# Mutating a nanobody against a KTSC domain-containing protein

The target was a bacterial KTSC domain-containing protein: MHGLDSLSLAAAGYDAREKELTLAFRHGGIYRYFGVPRRAYRALMRAESKGQFFTGQIRGHYRFEKLDSP

The starting nanobody, numbered sequentially along its chain, was: QVQLVESGGGLVQAGGSLRLSCAVSGRTLSKSFIGWFRQAPGKEREFVAGIRWSDGSTYVADSAKGRFTISRDNAKNSVYLQMDSLKPEDTALYYCAALVRNWDDFEPHPILFRYWGQGTQVTVSS

Here is the predicted structure of the unmutated complex.
């Protein structure tokens, strides 16, 4: 059993024109990732564990900023 | 800044109709999605219906399909929720909210909406 259940994704939104992925975490704030291709977004949404996918395929792979509000 | 002011709530008998209005001010809506949410006592806030300003596309939650219609008036910067065939379970505080991104794909979860009105009460008696 992995300890990644604490990384709980509450919501996501994707802007294909800007290649921007916005992720809102239940306990960790809201982040915007840049240069994210649509295929990565779709893979995240199809993943059985979105937390594990985020950690392995999104976090550290794209420039990002933390947002104060969506 | 965006300000949202709801109106049109009230008491209505089951089977009746109400029309809610949301007046939006503070900036242009061209990159916005305007949604109606509702919250009954003891329940989480839930999406009811929304409209993408850029192309007028509408989205209606399953619980409201066939009964509620969302529309807009570009000249008045207003969004309307026509609620027909009302049921006691529709009783809730109804909020207008704005997501100020023109996202291609998202679930209309409350956490994504930056601006919120104060709400208008809808009470449906049996």

All structures and effects on binding were computed rather than measured, and may be mistaken.

## D104→F and F106→Y

In the nanobody's CDR3 loop, D104 hydrogen-bonded to the backbone of target Y14 and A16, while F106 grazed target A12, G13 and Y41. Replacing both was predicted to impair binding severely. No reliable complex emerged, leaving the cause unclear.

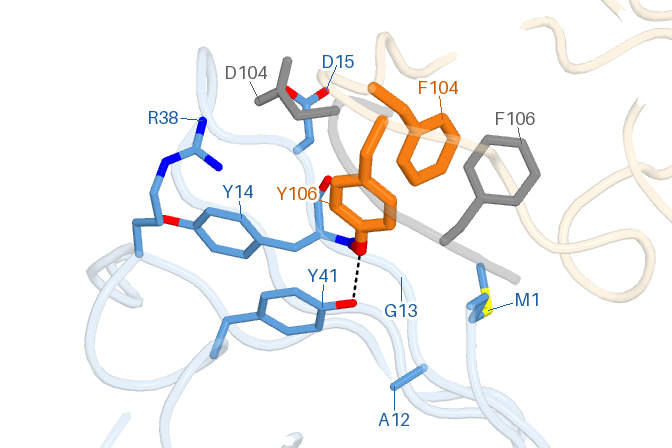
D104→F and F106→Y near target Y14 and Y41, with old side chains gray, new ones orange and target residues blue. Throughout, dashed lines are the polar contacts of just the one model drawn; the text counts only contacts that most of the models share.

## W103→F and F106→W

W103 lay against target G13, Y14, D15 and T22, and F106 made only glancing contacts. This exchange of aromatics was predicted to improve binding greatly and became the best design so far. F103 kept all but the D15 contact, W106 remained peripheral, and the nanobody's D105 gained a hydrogen bond to target Y41. A smaller ring may have suited the strand surface at G13, although neither mutation was tested alone.

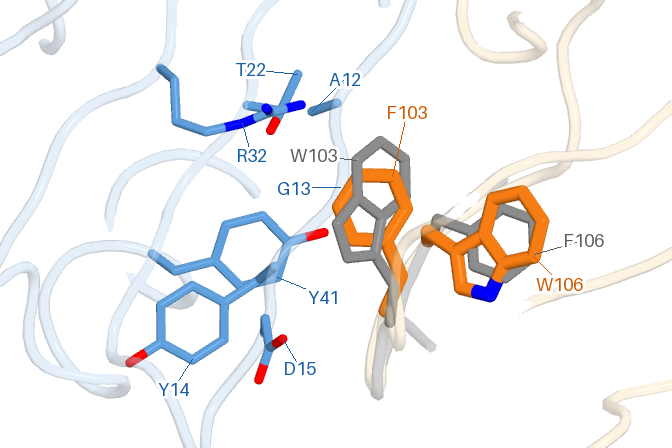
W103→F and F106→W beside target G13, Y14, T22 and Y41.

## D104→N

D104 still bonded to the backbone of target Y14 and A16. Its amide counterpart was predicted to impair binding sharply, and the mutant could not be placed reliably. With shape nearly unchanged, the carboxylate itself probably mattered, perhaps as a stronger hydrogen-bond acceptor.

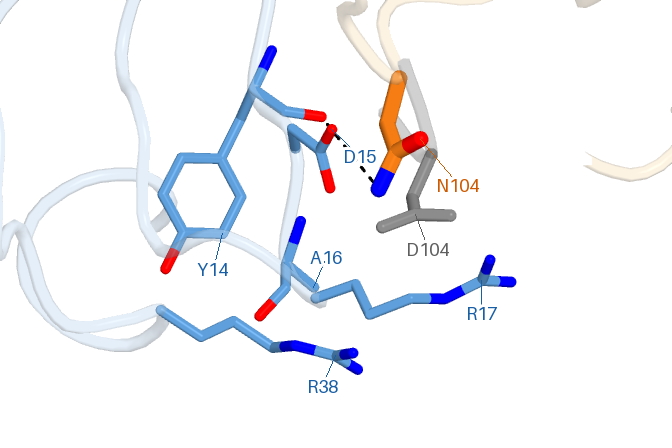
D104→N near target Y14, D15 and A16.

## D104→Y and D105→H

Both aspartates paired backbone to backbone with target Y14, and D105 also touched target Y41. Predicted binding was greatly impaired. The new residues paired with target A12 instead, H105 met target M45, and the nanobody's F103 lost target Y14. The bulkier side chains apparently pushed the loop out of register.

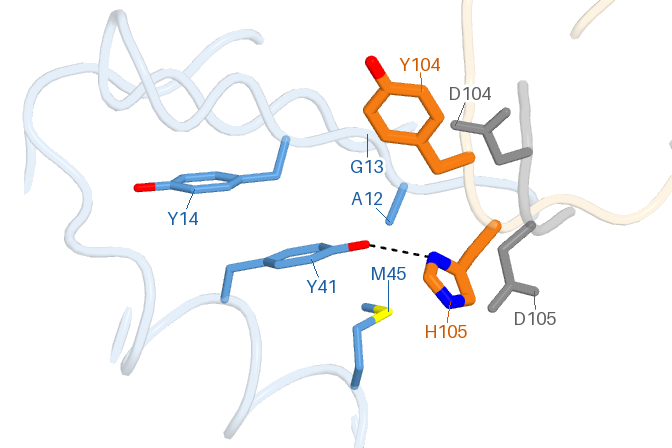
D104→Y and D105→H near target A12, Y14 and M45, with the old binder laid onto the new pose.

## R101→G and F103→T

R101 rested against the like-charged target R32, and F103 covered target G13, Y14 and T22. Shrinking both was predicted to impair binding heavily. The docking became uncertain, possibly because too much contact surface had gone.

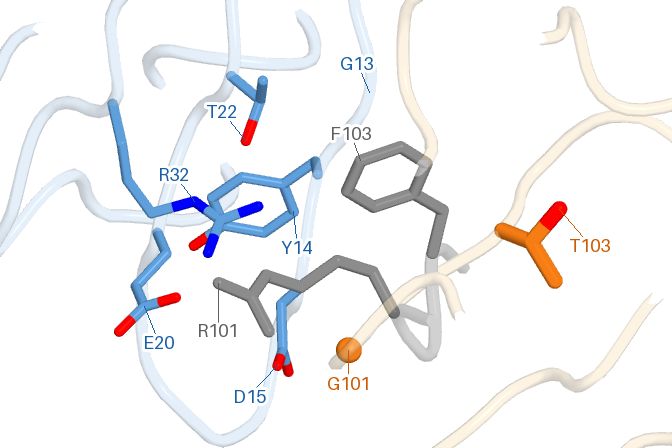
R101→G and F103→T near target G13, T22 and R32.

## F103→D and D104→W

These neighbors supplied the ring over target G13 and the bonds to target Y14 and A16. A large impairment of binding was predicted, with no dependable structure. Aspartate beside the target's acidic D15, or loss of the carboxylate at 104, could have been responsible.

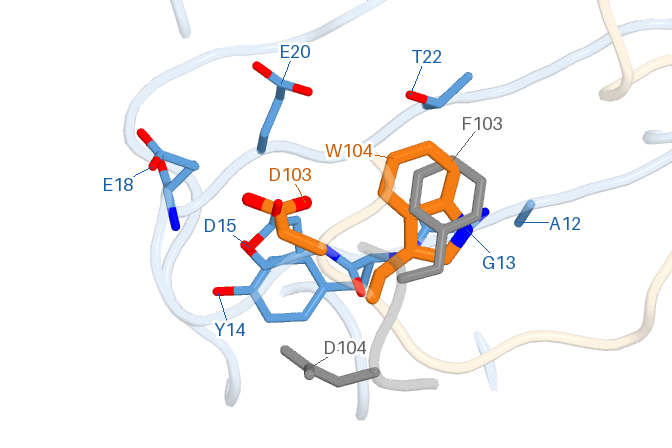
F103→D and D104→W, laid onto the earlier pose near target G13, Y14 and D15.

## F103→L and D105→G

F103 and D105 both touched target Y14, and D105 also reached target Y41. The mutant was predicted to impair binding badly and found no convincing position. Leucine lacks a flat face, and glycine may have loosened the loop.

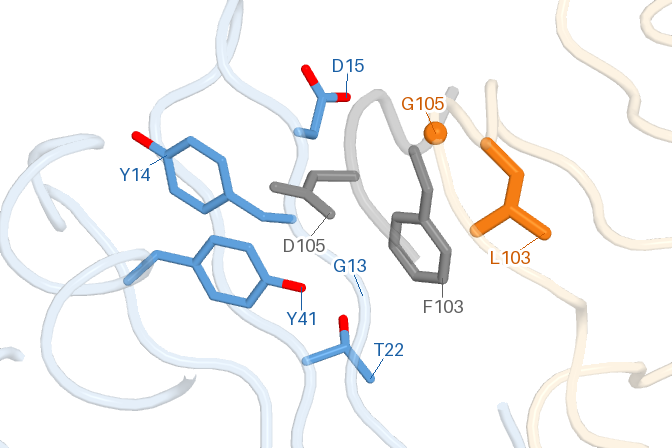
F103→L and D105→G, laid onto the earlier pose near target Y14 and Y41.

## R101→Y and L112→F

R101 adjoined target R32, while L112, later in CDR3, touched target A11. Two aromatics here were predicted to impair binding. Y101 met target L67 and F112 spread across target A11, A12 and A24, but the nanobody's R114 lost a hydrogen bond to target S69. Added nonpolar contact and relief of a charge repulsion were apparently insufficient.

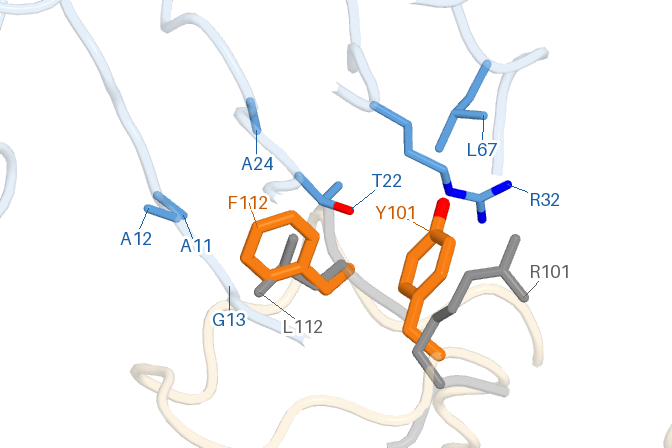
R101→Y and L112→F near target A11, A24, R32 and L67.

## I111→M and F113→K

I111 sat against target A24, and F113 only brushed target P70. Together, the mutations were predicted to impair binding strongly. No trustworthy complex was obtained, and such modest original contacts did not explain the loss.

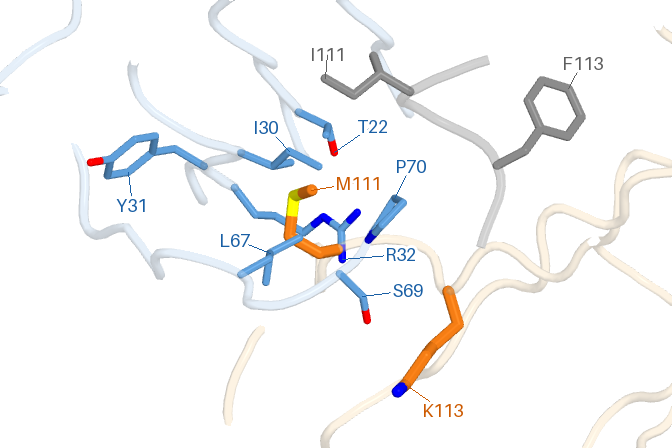
I111→M and F113→K, laid onto the earlier pose near target I30, L67 and P70.

## I111→M

Here only the isoleucine touching target A24 was replaced. This was predicted to improve binding, and the mutation was carried forward. M111 kept that contact, while the nanobody's D104 and D105 lost some of theirs, so the contacts did not explain the gain. A flexible, unbranched side chain may have fitted better. The comparison implicated F113→K in the preceding loss, perhaps because phenylalanine supported the loop.

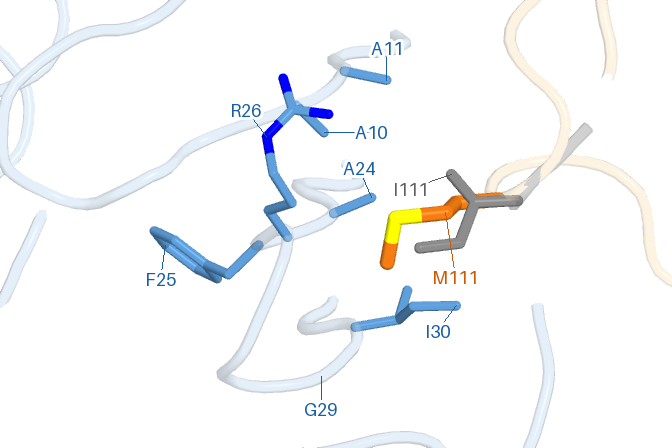
I111→M beside target A24, F25 and R26.

## S32→A and W106→F

S32, in CDR1, had no consistent target contact, and W106 skimmed target A12 and Y41. Predicted binding improved, making this the best design so far. Neither new residue engaged the target closely. However, the nanobody's R101 traded a salt bridge with target E20 for contact with L67 and hydrogen bonds to the backbone of S69 and P70. Either mutation might have acted indirectly, through loop shape.

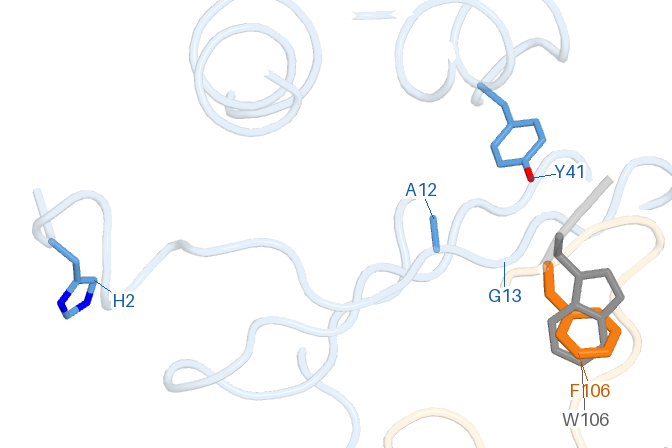
W106→F near target A12, G13 and Y41.

## F106→L and E107→Q

F106 lightly touched target A12, G13 and Y41, while E107 lay against target A11 and hydrogen-bonded to the A12 backbone. The pair was predicted to impair binding substantially. Q107 preserved those contacts, but L106 missed Y41, and the nanobody's R101 left target L67, S69 and P70 for R32. The ring or the charge may have helped organize the loop.

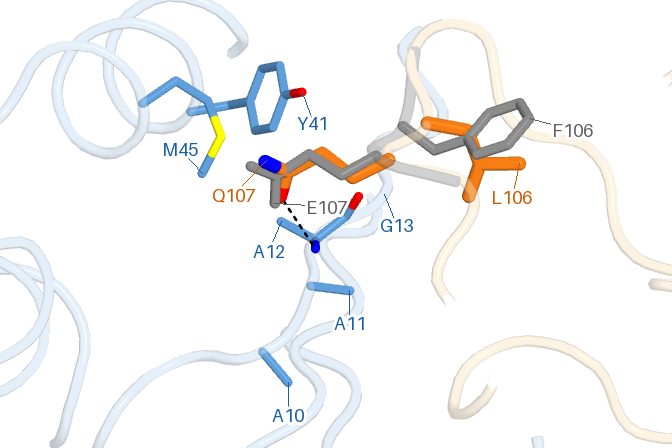
F106→L and E107→Q near target A11, A12 and Y41.

## F103→Y

F103 covered target G13, Y14 and T22. Adding one hydroxyl was predicted to impair binding greatly. Y103 retained these contacts and gained hydrogen bonds to target T22 and R32, yet the nanobody's R101 again abandoned target L67, S69 and P70. The new bonds probably did not repay that rearrangement or the cost of burying a polar group.

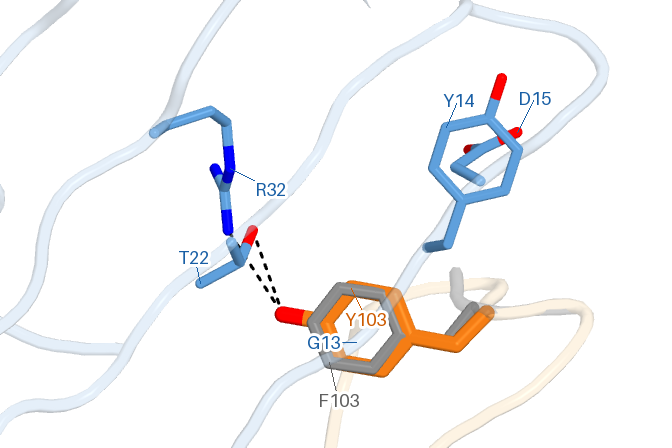
F103→Y beside target G13, T22 and R32.

## F103→W and D104→T

F103 occupied the same patch, and D104 bonded to target Y14 and A16 near the like-charged D15. Binding was predicted to be far weaker. W103 reached D15 and T104 kept bonds to both partners, but the nanobody's R101 lost contact with target L67 and P70. The result fitted a preference for phenylalanine at 103 and aspartate at 104, without separating the two.

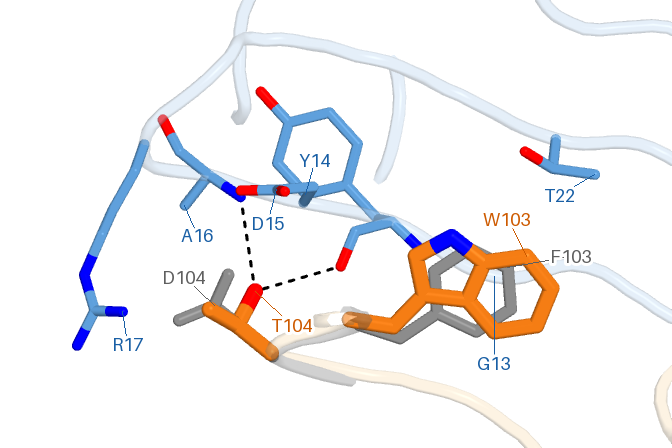
F103→W and D104→T near target Y14, D15 and A16.

## F103→V

Valine replaced the ring lying across target G13, Y14 and T22. The change was predicted to impair binding drastically, and no credible arrangement was found. Hydrophobicity alone seemed inadequate, since a short, branched side chain would cover little of this patch.

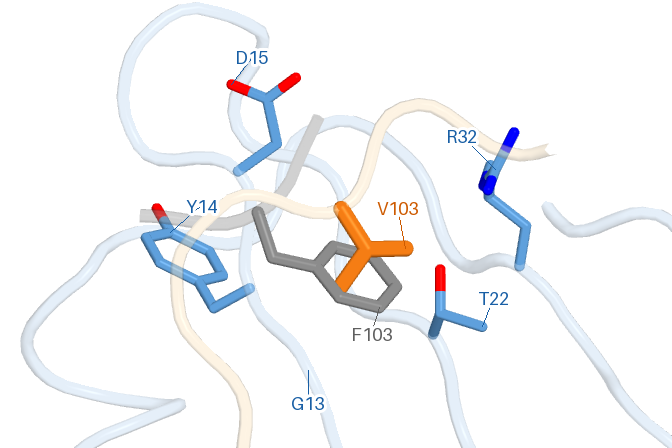
F103→V near target G13, Y14 and T22.

## R101→M and H109→V

R101 engaged target L67, S69 and P70, and H109 rested on target A10 and A11. These nonpolar replacements were predicted to impair binding profoundly. M101 touched target I30 and L67, V109 only grazed target A10 and R26, and the nanobody shifted, with F103 sliding from target G13 and Y14 to A11 and A12. Losing arginine's hydrogen bonds or histidine's broader contact may have released the loop.

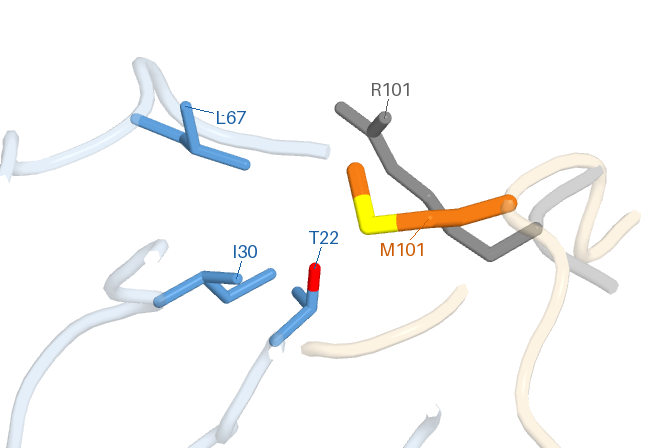
R101→M near target I30 and L67, with the old binder laid onto the new pose.

## The final design and what the target favors

The best design overall carried S32→A, W103→F and I111→M, with position 106 restored to phenylalanine, and was predicted to bind far better than the start.

Its sequence was: QVQLVESGGGLVQAGGSLRLSCAVSGRTLSKAFIGWFRQAPGKEREFVAGIRWSDGSTYVADSAKGRFTISRDNAKNSVYLQMDSLKPEDTALYYCAALVRNFDDFEPHPMLFRYWGQGTQVTVSS

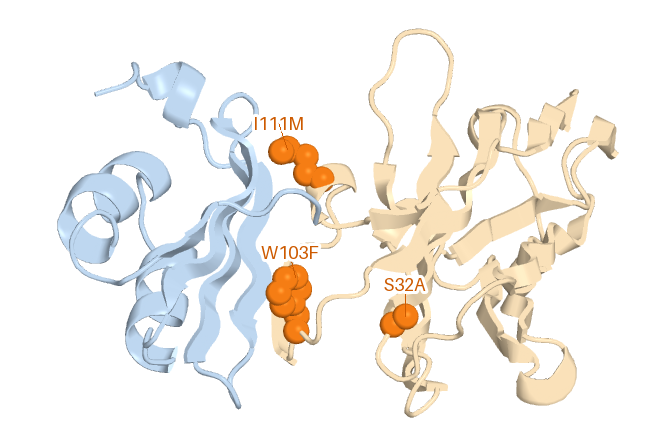
The final complex, with the target pale blue, the binder pale orange and side chains differing from the start as orange spheres.

The predictions favored a CDR3 loop held in register along the target's A10–A16 stretch, with backbone bonds from D104 and D105 to target Y14 and from E107 to target A12. Single mutations supported phenylalanine at 103 over tyrosine or valine, aspartate at 104 over asparagine, and methionine at 111, which finally touched target A24, F25 and R26, over isoleucine.

Paired mutations argued, less directly, for keeping R101 by target S69 and P70, D105 by Y41, E107, H109 and L112 by A11, and rings at 106 and 113. The predictions disfavored bulky residues at 104 and 105, and small or polar ones at 103. They also gave no support to replacing R101 or D104 merely because a like charge lay nearby.